# Antibody edits against a FliN-like domain

The starting design was an antibody Fv modelled on a largely helical face of a flagellar motor switch protein FliN-like C-terminal domain-containing protein from Candidatus Curtissbacteria. All structures and binding effects here were computed, and none were measured.

Target: MVGKDREDFASGLEGMVRERTGAELADVRALTELDVTELIRDLDVTTNTLLQIERIPKEMRSQDVKGQHLFNCGKVTVLNSVLTLLGQEKVVQAITRRAEAIREDRRREPAVSNF

Starting design: VH: QVQLVQSGAEVKKPGSSVKVSCKASGGDLLFPLISWVRQAPGQGLEWMGWILAVADRTNYAQKFQGRVIITADESSNTAYMELNSLKSEDTAVYYCAKEEYFTDSSGNSYPVNALVIWGQGTMVTVSS VL: DIVLTQTPLSLPVSLGDQASISCRSSQSVVKRRGYYELHWYLQKPGQSPKLLIYKASNRASGVPDRFSGSGSGTDFTLKISRVEAEDLGVYFCSQPGKHYRITFGAGTKLELK

Numbering runs sequentially along each chain. Binder residues are marked heavy or light, and all others belong to the target.

Heavy Leu33, Glu99 and Asn113 and light Tyr100 surrounded Arg41. Heavy CDR-H2 lay against Val36, Thr37 and Ile40, while CDR-H3 reached Asp44 and Val45. Salt bridges joined heavy Asp28 to Arg98 and light Arg32 to Glu38. Each variant was compared with the parent sequence, the best design up to that point.

## 1. Heavy Trp50Pro

Heavy Trp50, in CDR-H2, rested against Thr37. The variant was predicted to bind less strongly than the parent sequence and was dropped. Proline made no lasting contact, the pose shifted, and light Arg32 and Tyr100 lost their polar bonds to Glu38. The broad indole ring may have helped seat the binder.

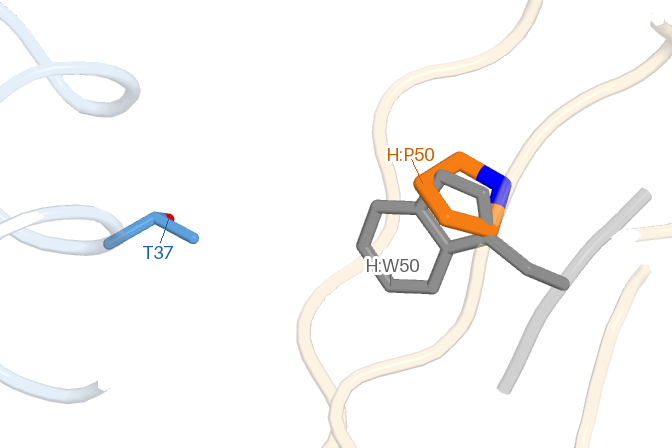
Heavy Trp50Pro beside Thr37, with the old side chain gray, the new one orange and target residues blue. The close-ups each come from a single predicted structure, whose polar contacts are dashed; a bond that most other predictions lack is treated as absent in the text.

## 2. Heavy Leu33Tyr

Heavy Leu33, in CDR-H1, lay against Arg41. With tyrosine there, the expected binding was about unchanged, so leucine stayed. The ring touched the same arginine, suggesting that either side chain could cover its aliphatic stem.

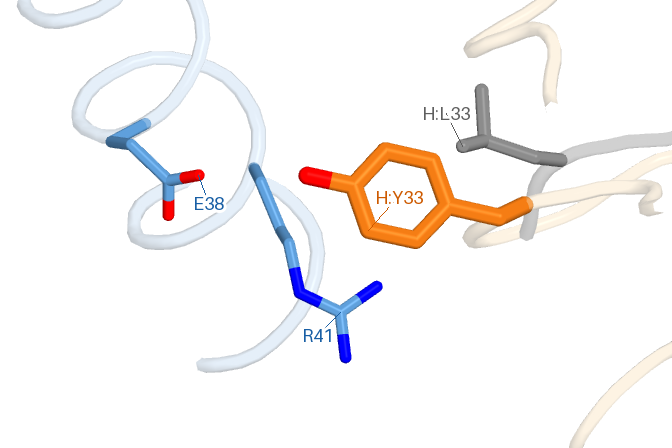
Heavy Leu33Tyr near Glu38 and Arg41.

## 3. Light Tyr100Thr

Light Tyr100, in CDR-L3, hydrogen-bonded to Glu38 and leaned on Glu38 and Arg41. Carrying threonine, the binder was predicted to bind better and became the parent sequence. Threonine hydrogen-bonded to Arg41, and in a shifted pose heavy Phe31 left Ile95 and reached Val45 and Asn48. The gain may have reflected this resettling more than any local preference for threonine.

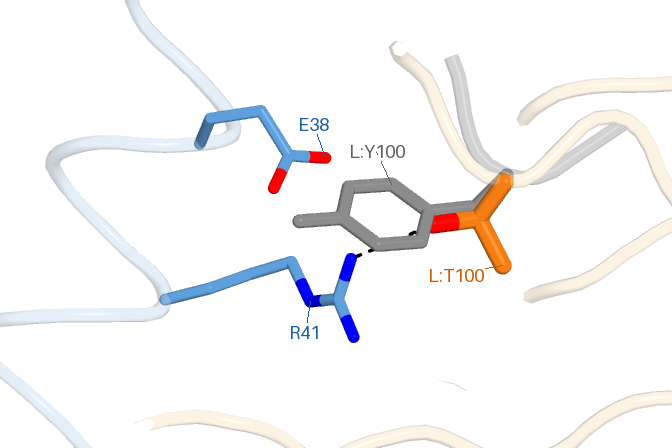
Light Tyr100Thr near Glu38 and Arg41, with the old binder laid onto the new pose.

## 4. Light Arg32Ser and Arg33Asp

In CDR-L1, light Arg32 now only grazed Glu38, and light Arg33 sat near the likewise positive Lys75. The variant appeared in the model to bind less strongly and was set aside. Neither new residue held a contact, and the pose moved, costing heavy Phe31 and Tyr101 interactions with Asn48. Any relief of repulsion was apparently outweighed, though neither edit could be blamed alone.

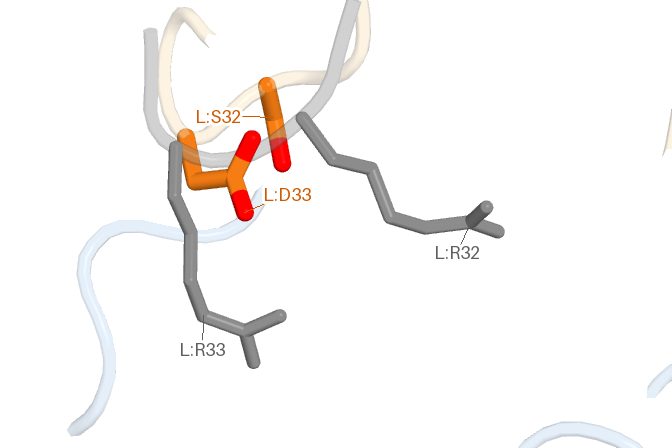
Light Arg32Ser and Arg33Asp, with the old binder laid onto the new pose and no target residue close enough to draw.

## 5. Heavy Phe31Trp and Tyr101Ser

Heavy Phe31, in CDR-H1, covered Asp44, Val45 and Asn48. Heavy Tyr101, in CDR-H3, touched the latter two and hydrogen-bonded to Asn48. With both edits applied, predicted binding held about level, and the parent sequence stood. Tryptophan merely brushed Asp44 and Arg98, and serine kept only Val45. New salt bridges from heavy Asp28 to Arg55 and Arg106 may have offset the lost packing.

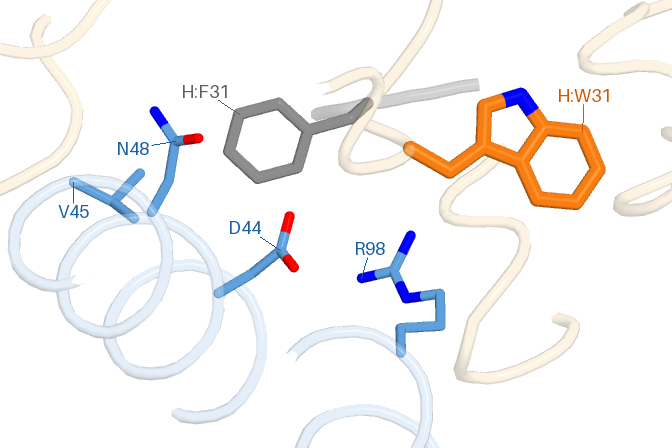
Heavy Phe31Trp with Asp44, Val45, Asn48 and Arg98.

## 6. Heavy Leu33Met and Arg57Tyr

Heavy Leu33 pressed on Arg41. Heavy Arg57, in CDR-H2, formed a salt bridge and a hydrogen bond with Glu33, hydrogen-bonded to Thr37 and Gln88, and lay on Thr37 and Ile40. Carrying both edits, the binder was expected to bind worse and was discarded. Methionine scarcely reached Arg41, and tyrosine retained only Ile40. Losing the arginine's polar network was a plausible cause, although the edits were not separated.

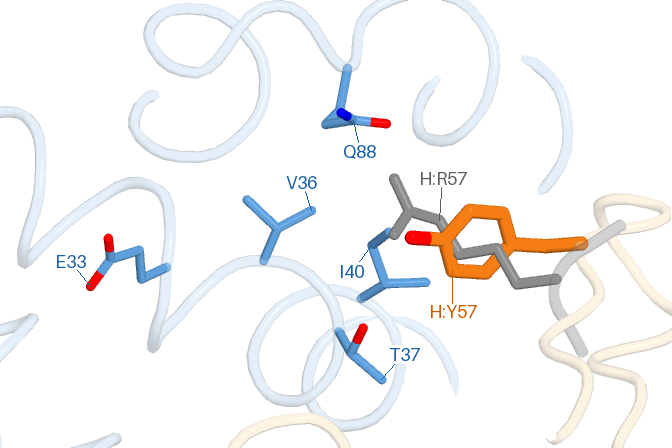
Heavy Arg57Tyr among Glu33, Val36, Thr37, Ile40 and Gln88.

## 7. Heavy Phe31Tyr and Arg57Lys

Heavy Phe31 lay across Asp44, Val45 and Asn48, while heavy Arg57 held its network around Glu33 and Thr37. The variant seemed, by prediction, to bind less strongly and was not kept. Tyrosine only skimmed Asp44 and Arg98, and lysine hardly met Thr37 and Ile40. Lysine preserved the charge but lacked arginine's branched hydrogen-bond donors, which may have mattered, as may the looser ring.

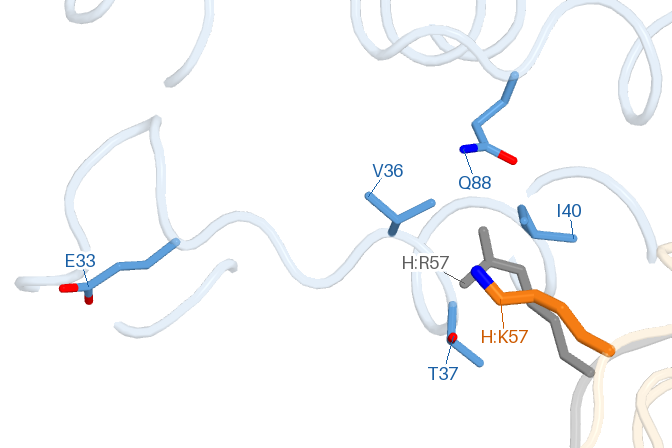
Heavy Arg57Lys among Glu33, Val36, Thr37, Ile40 and Gln88.

## 8. Heavy Ala55Val and light Arg33Lys

Heavy Ala55, in CDR-H2, nestled against Ile40 and Val91, and light Arg33 was near Lys75. With these edits, modelled binding weakened sharply, and both were dropped. Valine kept the same neighbors and lysine made no stable contact, but heavy Arg57 lost its bonds to Glu33 and its packing on Thr37. Valine's bulk may have disturbed the loop, though the contacts did not fully explain so large a decline.

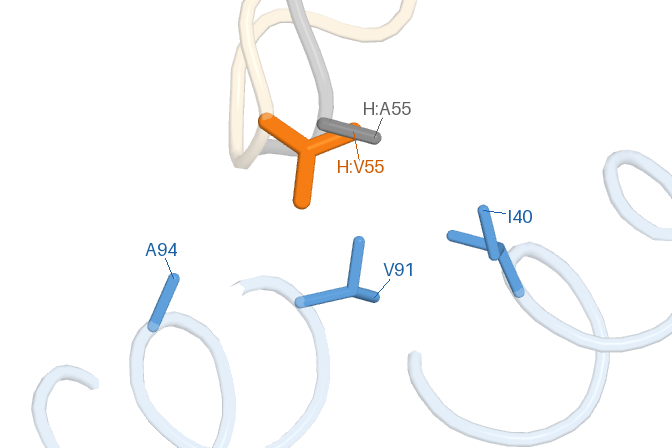
Heavy Ala55Val beside Ile40, Val91 and Ala94.

## 9. Heavy Ser109Met

Heavy Ser109, in CDR-H3, touched and hydrogen-bonded to Thr49, while its backbone bonded to Lys75. Carrying methionine, the binder was predicted to bind worse, so serine stayed. Methionine reached Gln52 instead, the pose shifted, and heavy Gly107 lost a backbone bond to Asn72. Releasing Thr49 may have loosened the loop.

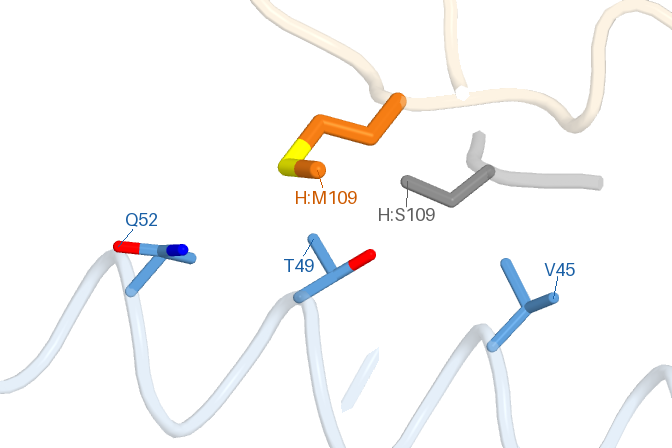
Heavy Ser109Met near Val45, Thr49 and Gln52.

## 10. Heavy Pro32Met

Heavy Pro32, in CDR-H1, made only glancing contact with Asp44 and Val45. The variant was computed to bind far less strongly and was set aside. Methionine found no steady partner, the pose changed, and heavy Phe31 moved from Val45 and Asn48 to Ala94 and Ile95. Proline's rigid backbone probably mattered by shaping the loop.

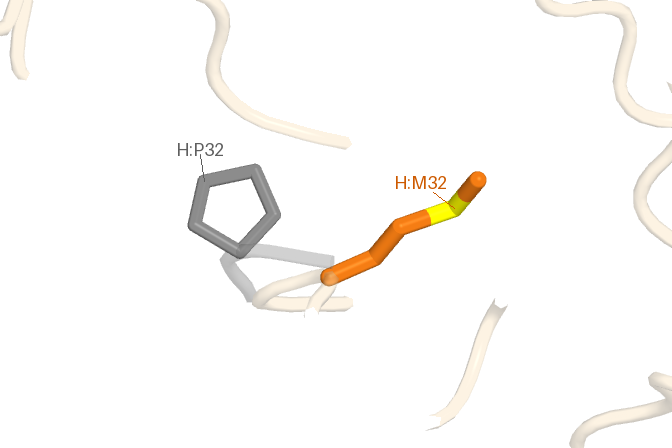
Heavy Pro32Met, with the old binder laid onto the new pose and no target residue close enough to draw.

## 11. Heavy Phe31Pro

Heavy Phe31 spanned Asp44, Val45 and Asn48. With proline in its place, binding was expected to weaken, and the edit was dropped. Proline just grazed Asp44 and Arg98, and in the altered pose heavy Gly107 and Asn108 lost contacts with Phe71, Asn72 and Lys75. Losing the aromatic surface and constraining the backbone could both have contributed.

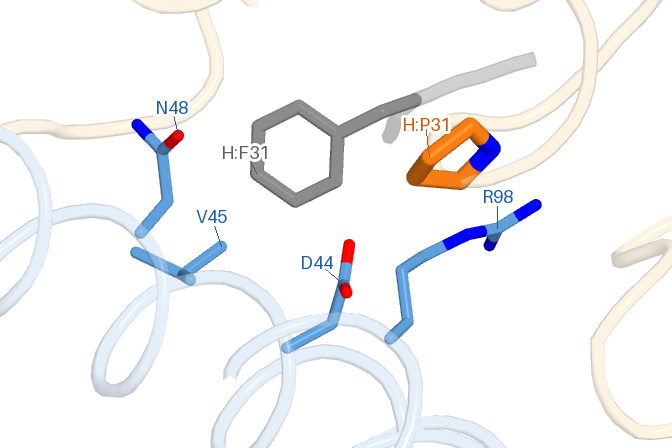
Heavy Phe31Pro with Asp44, Val45, Asn48 and Arg98.

## 12. Heavy Ser109Tyr

Heavy Ser109 tied CDR-H3 to Thr49 and Lys75. Carrying tyrosine, the binder bound worse in the prediction, leaving the parent sequence unchanged. The pose shifted and the ring settled on Asn48 and Gln52. As with methionine, the new packing apparently did not repay the loss of Thr49.

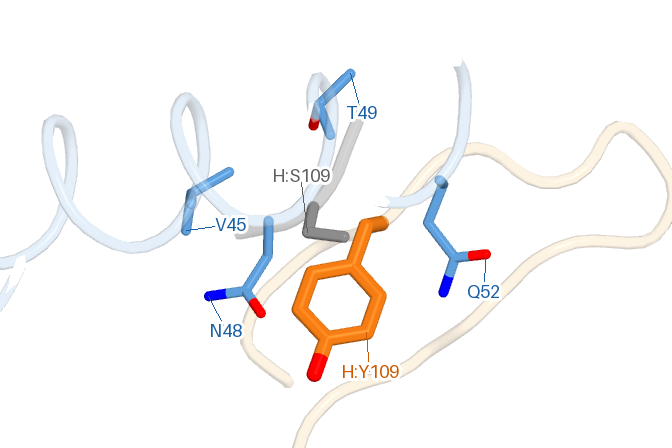
Heavy Ser109Tyr with Val45, Asn48, Thr49 and Gln52.

## 13. Heavy Pro111Tyr

Heavy Pro111, in CDR-H3, sat against Arg41 and Val45. The variant was predicted to bind more strongly and became the parent sequence. Tyrosine kept both contacts and added a hydrogen bond to Asp44, while the pose shifted and heavy Phe31 returned to Ile95. A ring with a polar tip likely suited this patch, where a nonpolar surface adjoined a carboxylate.

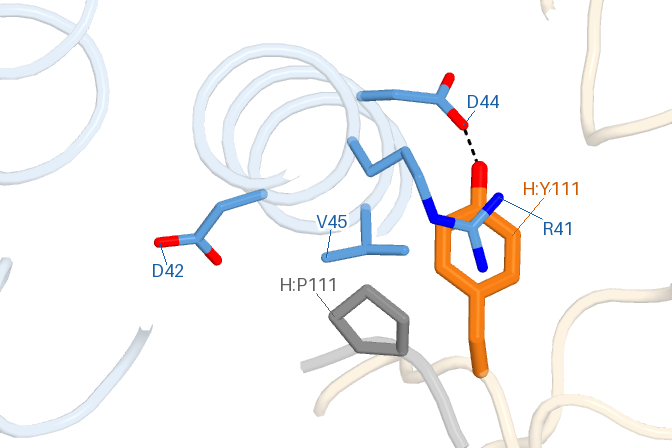
Heavy Pro111Tyr with Arg41, Asp42, Asp44 and Val45.

## 14. Heavy Ser109Phe and light Thr100Tyr

Heavy Ser109 now touched Val45, Asn48 and Thr49, hydrogen-bonding to Asn48 and, through its backbone, to Thr49. Light Thr100 scarcely met Arg41. With both edits applied, predicted binding strengthened, and the variant became the parent sequence.

Phenylalanine covered the serine's neighbors plus Gln52 and, unlike the earlier replacements, retained a bond to Thr49. The restored light Tyr100 lay on Thr37, Glu38 and Arg41 and hydrogen-bonded to Glu38, which also regained its salt bridge with light Arg32. The pose adopted with heavy Tyr111 may have accommodated both rings, but neither edit could take sole credit.

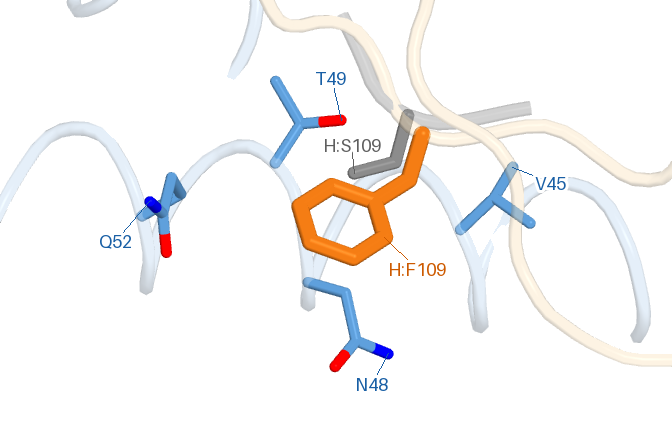
Heavy Ser109Phe with Val45, Asn48, Thr49 and Gln52.

## The resulting design

Variant 14 was the best overall, with a confidently modelled interface and far better predicted binding than the start. Because light Tyr100 had returned, only heavy Ser109Phe and Pro111Tyr distinguished it from the starting design.

Final design: VH: QVQLVQSGAEVKKPGSSVKVSCKASGGDLLFPLISWVRQAPGQGLEWMGWILAVADRTNYAQKFQGRVIITADESSNTAYMELNSLKSEDTAVYYCAKEEYFTDSSGNFYYVNALVIWGQGTMVTVSS VL: DIVLTQTPLSLPVSLGDQASISCRSSQSVVKRRGYYELHWYLQKPGQSPKLLIYKASNRASGVPDRFSGSGSGTDFTLKISRVEAEDLGVYFCSQPGKHYRITFGAGTKLELK

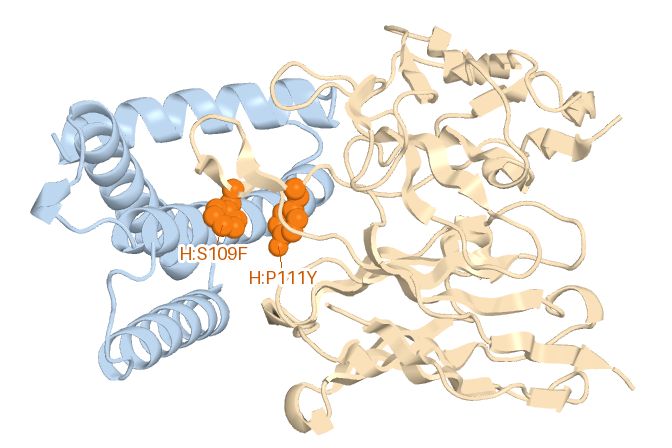
The whole final complex, with the target pale blue, the binder pale orange and side chains that differ from the start as orange spheres.

## What this target wants

The predictions favored aromatic coverage of the helical stretch from Thr37 to Gln52, backed by polar bonds. Heavy Tyr111 gave the clearest evidence, covering Arg41 and Val45 while bonding to Asp44. Heavy Phe109 and light Tyr100 were favored as a pair alongside it, though light Thr100 had been preferred earlier.

Arg41 remained central, held by the acidic heavy Glu99, the polar heavy Asn113 and heavy Leu33, where tyrosine also served. Heavy Trp50 covered Thr37, heavy Leu52 and Val54 met the hydrophobic Ile40 and Val91, and light Arg32 paired with Glu38. Heavy Phe31 and Tyr101 added rings around Asp44, although one double replacement was tolerated.

The predictions argued against replacing heavy Pro32, putting proline at heavy 31 or 50, and edits at heavy 109 that released Thr49. On the weaker evidence of paired edits, they also favored keeping heavy Arg57, a small residue at heavy 55 and the arginines at light 32 and 33.